Side-chain swaps in a nanobody against a CENP-V/GFA domain protein

The target is a CENP-V/GFA domain-containing protein from Burkholderiaceae.

Target sequence: MSEIQGGCLCGAVRYESADTAITSVVCHCSQCQKQSGSAFSINLVVPAAGFRVIASALATYHDVGDSGLAVLRHFCTRCGSPVYSELDANPGVVAVKAGTLDDPSRVHPQLHMWRDSAQPWVEIADDAVCFPRNAVA

Starting nanobody, numbered sequentially: EVQLVESGGGLVQAGGSLRLSCAASGSVSNIYMTGWYRQAPGKQRVVVASITGGGRIYYSNSVKGRFTISRDNAKNTVYLQMNSLKPEDTAVYYCWLQKIGDPLYWGQGTQVTVSS

Here is the predicted structure of the unmutated complex.
């Protein structure tokens, strides 16, 4: 049994990971806001080596992060769901979009990146640990 | 399961130095990240420095060049050396520790006050 399972809204993209997640992170950066169509993205970080995707409708948007390094944003072409991202700044991991998990209630994101870009109407929990921008990889 | 105890805060004049210590006890294996955050009156909690289990270090721009984070693995202690202190560094400083796959722990905080 895989530790982590999920997929896009329509089911055309499915993934699993054999590994326990390393951490979960809320990212408030403007690119995450636009890509998610939300105030932020919520990411479950898993090792890349154990991550597997079965997909009939997967595409990649080739973005660039603030470091100048590539960010590969994978999404479903049938339903538009953003599913996971790969970062050249941290190539050993995959950032899974927490809303695509089969059981997203397991995610307890206490780390926040790009707090400086957070929308002023978003309330952040008192026990959250916030970085002004990214934690430099 | 992990307890964190801070020490080293106090009152110091601008330009001065302080060294904060955070001793961890309990099951302190499998550390993903540990570090220091601060909360000034009326402000959000913000990380000022962190170090990963693999030794990668982060500093916020407001403290870079003035603060140094370090770890003594034998003592399970993380330190924050704070030099060239400014009044805007006045805050409660908390250490925190996150284990891989799981919970974040933090201490009760230590007050740092920098007078002009």
């Amino acid at each position: 049994m895989s530790e982590i399972q999920g997929g896009c809204l329509c089911g055309a993209v499915r993934y699993e990971s054999a590994d326990t997640a390393i951490t979960s992170v809320v990212c408030h950066c403007s690119q995450c806001q636009k890509q998610s169509g939300s105030a932020f993205s919520i990411n479950l970080v898993v090792p890349a080596a154990g991550f597997r995707v079965i997909a009939s409708a997967l595409a990649t948007y080739h973005d660039v992060g603030d470091s100048g390094l590539a960010v590969l944003r994978h999404f479903c072409t049938r339903c538009g769901s953003p599913v996971y991202s790969e970062l050249d700044a941290n190539p050993g991991v995959v950032a899974v979009k927490a809303g695509t998990l089969d059981d997203p209630s397991r995610v307890h994101p206490q780390l926040h990146m790009w707090r400086d870009s957070a929308q002023p109407w978003v309330e952040i929990a008192d026990d959250a640990v916030c970085f002004p921008r990214n934690a430099v990889a | 399961e992990v307890q964190l105890v801070e020490s080293g805060g106090g009152l110091v004049q601008a330009g001065g130095s302080l060294r904060l210590s955070c001793a961890a006890s309990g099951s302190v294996s499998n550390i993903y990240m540990t570090g220091w955050y601060r909360q000034a009156p009326g402000k959000q909690r913000v990380v000022v420095a962190s170090i990963t289990g693999g030794g990668r270090i982060y500093y916020s721009n407001s403290v870079k060049g003035r603060f140094t984070i370090s770890r003594d693995n034998a003592k399970n202690t993380v330190y924050l050396q704070m030099n060239s202190l400014k009044p805007e560094d006045t805050a409660v400083y908390y250490c925190w520790l996150q284990k891989i796959g799981d919970p974040l722990y933090w201490g009760q905080g230590t007050q740092v006050t920098v007078s002009s």

Every structure and binding outcome described here is a computational prediction, with no measurement behind it.

The first candidate swaps I to L at position 100, in the binder's CDR3 loop, and is predicted to bind far worse. I100 rests against target I22, whereas the leucine version cannot be placed on the target with confidence. The two side chains are equally large and both hydrophobic, so shape may matter here.

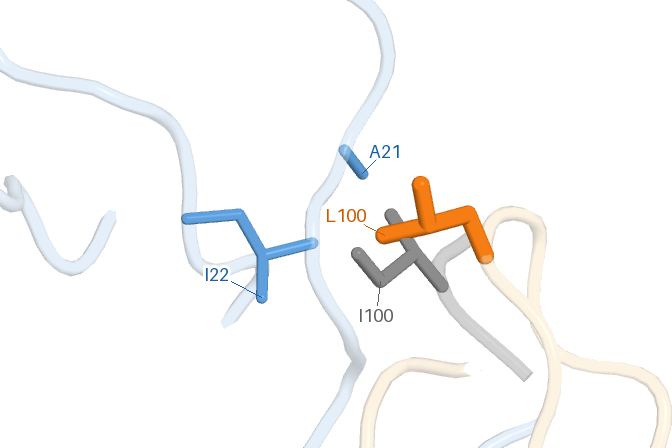
I to L at position 100, with the old side chain gray, the new one orange, and target A21 and I22 blue. Each close-up shows one of several predicted models, with close polar atoms joined by dashes; some don't hold up in repeat predictions, and the text doesn't count them.

With Y to F at position 58 in CDR2 and L to R at position 104 in CDR3, modelled binding drops sharply. Binder Y58 lies against target F131, N134 and A135, and binder L104 against target Q110, L111 and V129. The candidate has no reliable pose, and either the lost hydroxyl or the new charge could be responsible.

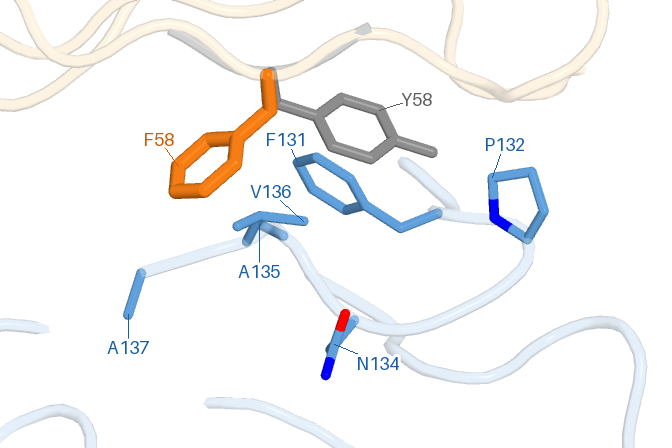
Y to F at position 58, laid onto the earlier pose near target F131, N134 and A135.

Swapping I to F at position 100 yields a binder expected to grip less firmly than the running best, still the starting design. No dependable arrangement emerges to show whether the ring keeps the contact with target I22. Together with leucine, this suggests that hydrophobicity alone is not enough.

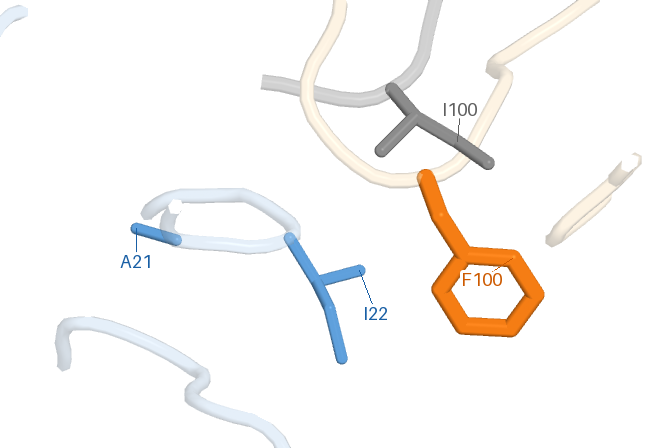
I to F at position 100, beside target A21 and I22.

For Y to R at position 32, in CDR1, predicted binding suffers badly. The tyrosine sits against target I22 and T23, while arginine leaves the binder's placement uncertain. A flexible, charged chain is probably a poor substitute for that ring.

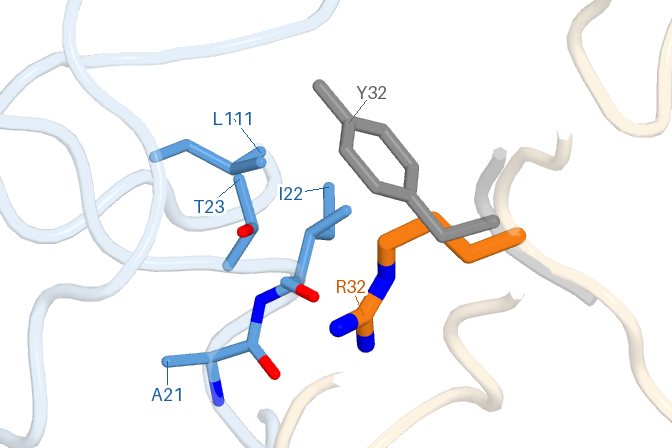
Y to R at position 32, overlaid on the earlier pose near target I22 and T23.

Changing Y to I at position 58 makes the nanobody bind far worse in the model. The tyrosine's packing on target F131, N134 and A135 gives way to an unresolved pose. A short, branched side chain may be unable to cover the same surface.

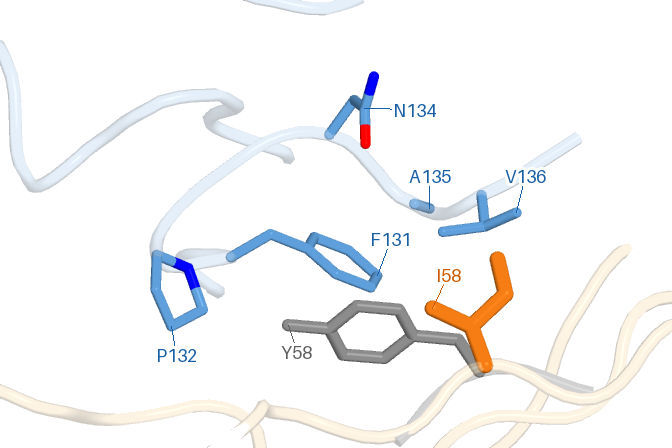
Y to I at position 58, set on the earlier pose beside target F131, N134 and A135.

Next comes S to W at position 50, in CDR2, and computed binding falls. The small serine already touches target F131, so tryptophan may lack room, although there is no trustworthy structure to confirm crowding.

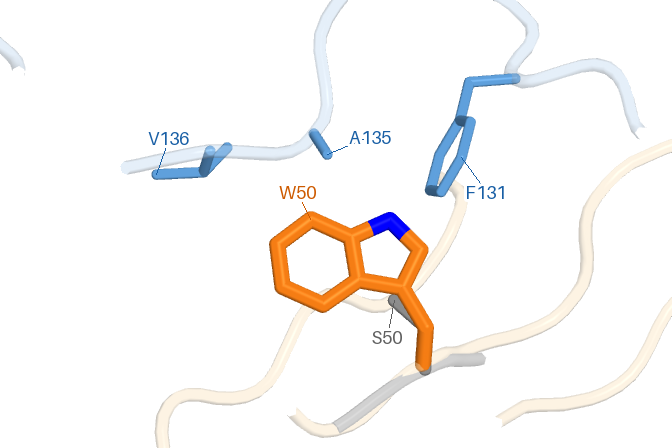
S to W at position 50, laid onto the earlier pose near target F131, A135 and V136.

Swapping L to F at position 104 gives a binder predicted to hold the target more firmly. Phenylalanine keeps the contacts with target Q110 and V129 but gives up L111, and binder W106 loses its packing on target D127. These contacts do not explain the gain. The candidate becomes the running best, carrying F104 forward.

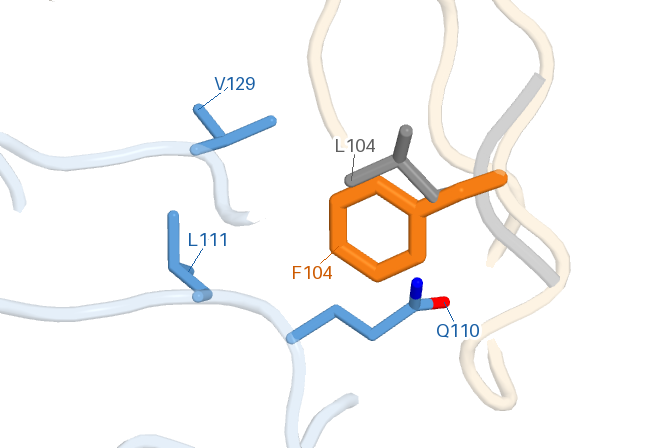
L to F at position 104, with target Q110, L111 and V129.

With W to A at position 96, in CDR3, predicted binding suffers greatly. The tryptophan lies against target V129 and F131, and the alanine version finds no convincing placement. Trimming the indole to a methyl group likely removes important hydrophobic packing.

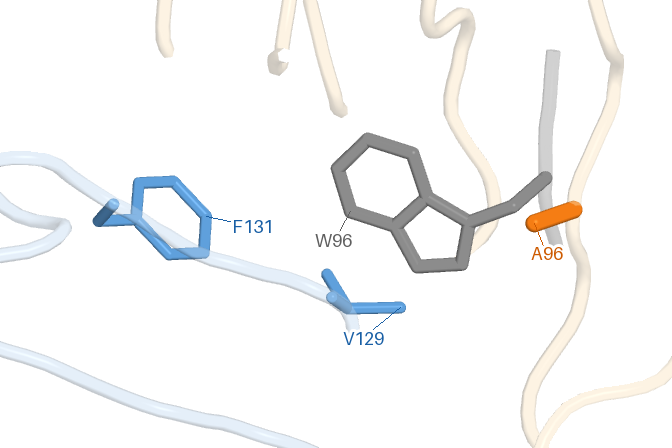
W to A at position 96, with target V129 and F131.

Two swaps together, Y to F at position 32 and D to F at position 102 in CDR3, make predicted binding worse. Binder F32 still meets target I22 and T23. Binder D102 hydrogen-bonds to target T23 and S24, and phenylalanine trades those bonds for packing on target A21, T23, S24 and L44. Binder G101 gains a backbone hydrogen bond with target A21, while binder W96 loses target F131. The losses may outweigh the gains, but neither swap can be blamed alone.

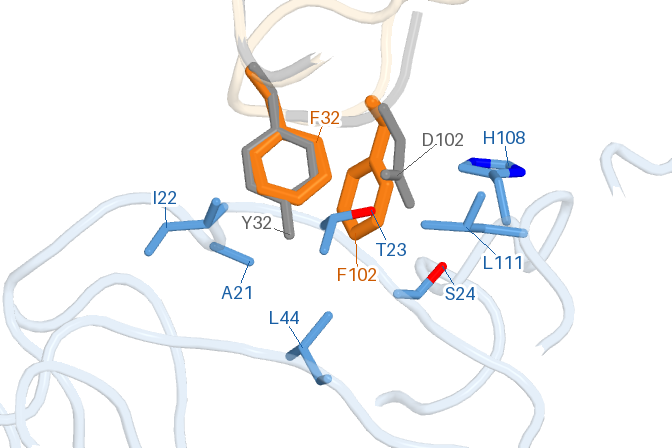
Y to F at position 32 and D to F at position 102, among target A21, I22, T23, S24 and L44.

Another candidate pairs Y to W at position 32 with F to Y at position 104, and modelled binding drops steeply. In the running best, Y32 touches target I22 and T23, and F104 touches target Q110 and V129. Both positions stay aromatic, yet the pose becomes uncertain. The larger ring, the added hydroxyl or both could be at fault.

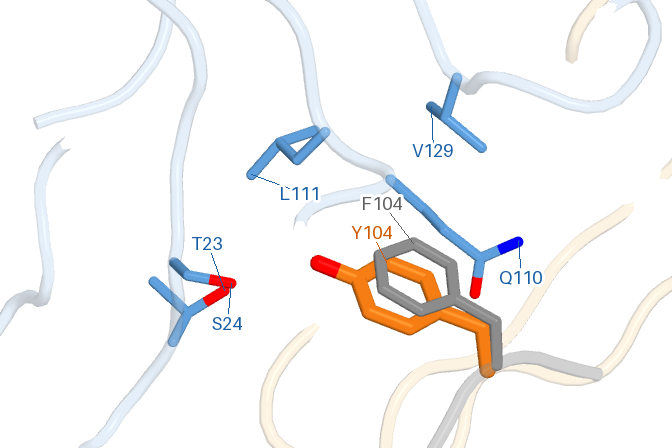
F to Y at position 104, overlaid on the earlier pose near target Q110, L111 and V129.

Swapping R to E at position 56, in CDR2, yields a much weaker predicted grip. The arginine only grazes target A89 and A137, and the glutamate version has no reliable placement. Such light contacts do not explain so large a loss, though a negative charge may be unwelcome here.

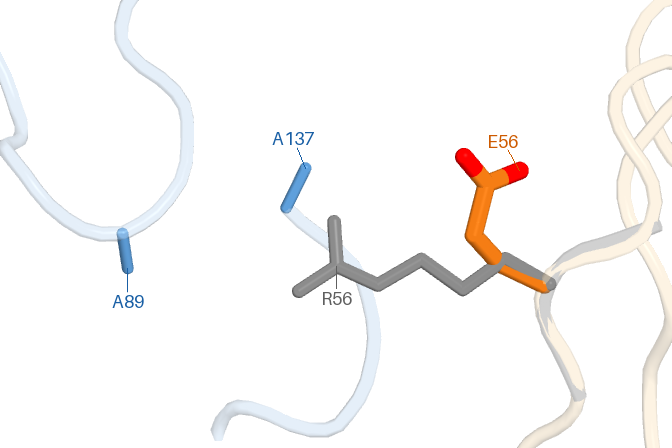
R to E at position 56, set on the earlier pose beside target A89 and A137.

For P to K at position 103 with F to V at position 104, both in CDR3, predicted binding improves. The proline has no lasting contact, while the lysine brushes target Q110. Valine keeps the packing on target Q110 and V129 and adds a hydrogen bond from its backbone to Q110. In the binder's framework, Y37 gains a hydrogen bond to the backbone of target A128, and both Y37 and W106 now meet target V129. The pair may let the framework settle closer, though neither swap is tested alone. Both enter the running best.

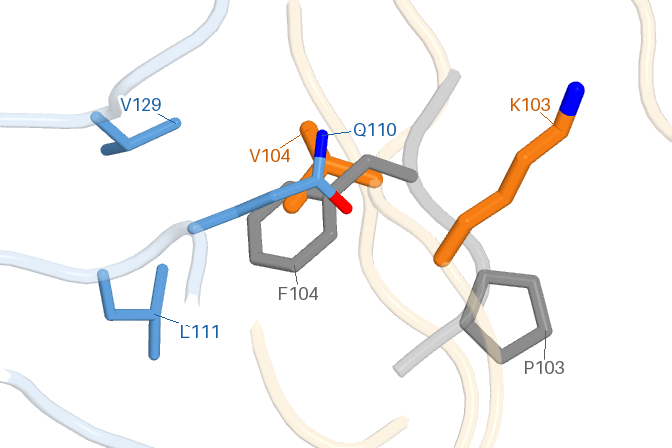
P to K at position 103 and F to V at position 104, with target Q110, L111 and V129.

Changing R to S at position 56 makes the nanobody bind better in the model. The arginine now rests on target V136, whereas serine makes no steady contact. Elsewhere, binder W106 gains a hydrogen bond to the backbone of target D127. A small, neutral residue may ease the fit without bringing glutamate's charge. S56 is carried forward.

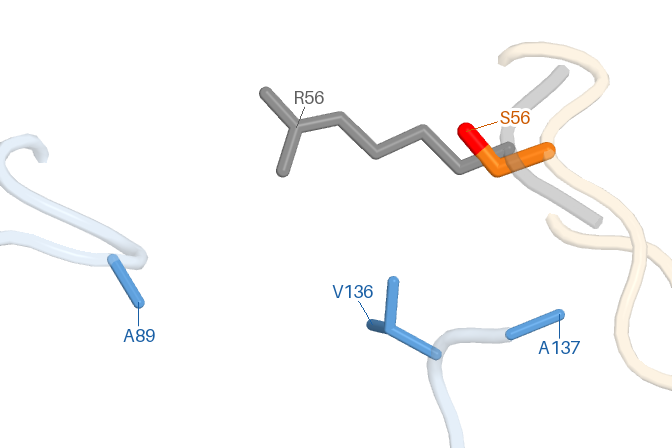
R to S at position 56, with target A89, V136 and A137.

With Y to T at position 32, computed binding falls sharply. The tyrosine covers target I22, T23 and L111, but threonine scarcely reaches the first two, and binder I100 also loses target I22. The ring appears both to supply packing and to support the neighboring CDR3 contact.

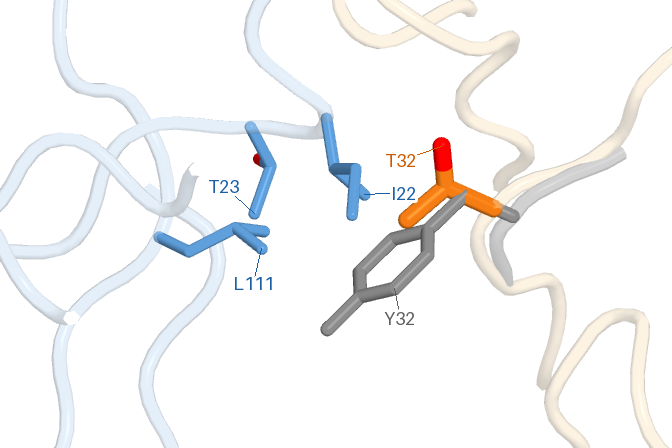
Y to T at position 32, with target I22, T23 and L111.

Swapping Y to R at position 32, this time in the current running best, again yields a far weaker predicted grip. The packing on target I22, T23 and L111 gives way to an uncertain pose. The swaps elsewhere apparently have not lessened the need for tyrosine.

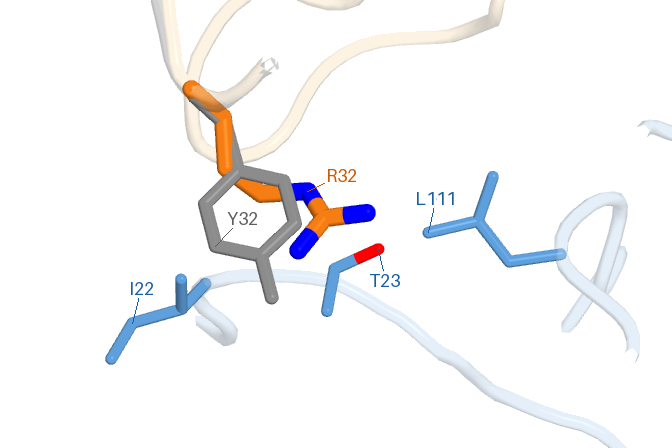
Y to R at position 32, laid onto the earlier pose near target I22, T23 and L111.

For V to W at position 104, modelled binding suffers heavily. Valine touches target Q110 and V129, with its backbone bonded to Q110, while the tryptophan version cannot be confidently placed. Since phenylalanine is accepted in an earlier design, the larger indole may exceed the available space.

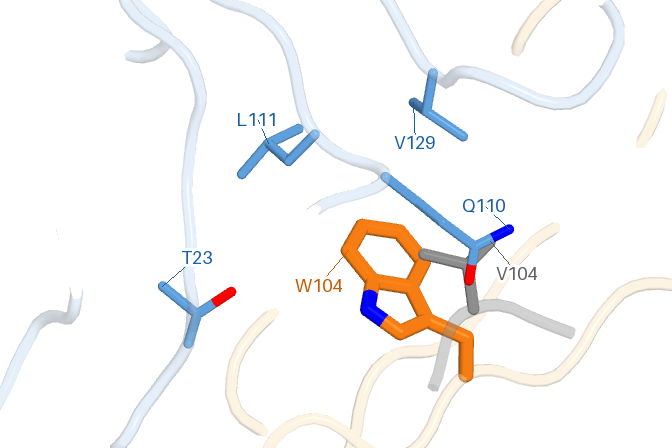
V to W at position 104, with target Q110, L111 and V129.

The best design overall carries R to S at position 56, P to K at position 103 and L to V at position 104. It is predicted to bind far better than the start, and its modelled interface is moderately confident.

Final sequence: EVQLVESGGGLVQAGGSLRLSCAASGSVSNIYMTGWYRQAPGKQRVVVASITGGGSIYYSNSVKGRFTISRDNAKNTVYLQMNSLKPEDTAVYYCWLQKIGDKVYWGQGTQVTVSS

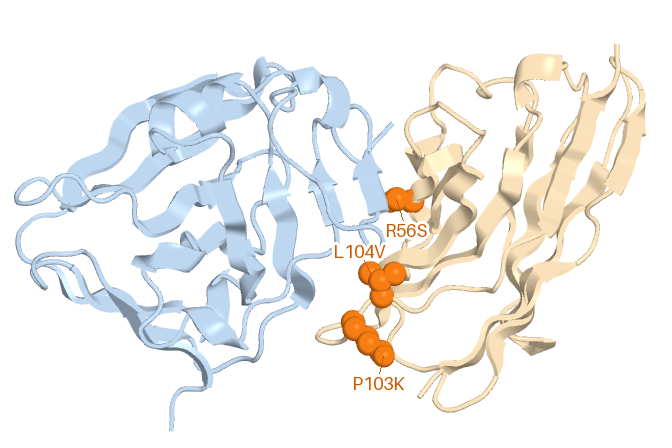
The final complex, with the target pale blue, the binder pale orange and side chains that differ from the start as orange spheres.

The predictions favor a binder that covers the target strand from V129 to F131. Binder W96 packs on both of those residues, and binder Y58 covers F131 and the following loop; each seems to need its large aromatic side chain. The framework contributes too, though it is never varied: binder V47 pairs backbones with target C130, binder R45 forms a salt bridge with target D126, and binder Y37 and W106 add packing and hydrogen bonds.

Around target I22 and T23, the predictions favor keeping binder Y32 over threonine or arginine, and I100 over leucine or phenylalanine. Keeping binder D102 also seems prudent, though that evidence comes from a double swap.

Against target Q110 and V129, they favor a hydrophobic residue of moderate size at binder position 104, with valine alongside K103 faring best. Small, neutral serine suits binder positions 50 and 56. The models argue against tryptophan at 50 or 104 and glutamate at 56, and less clearly against arginine or tyrosine at 104, each of which is tried only with another swap.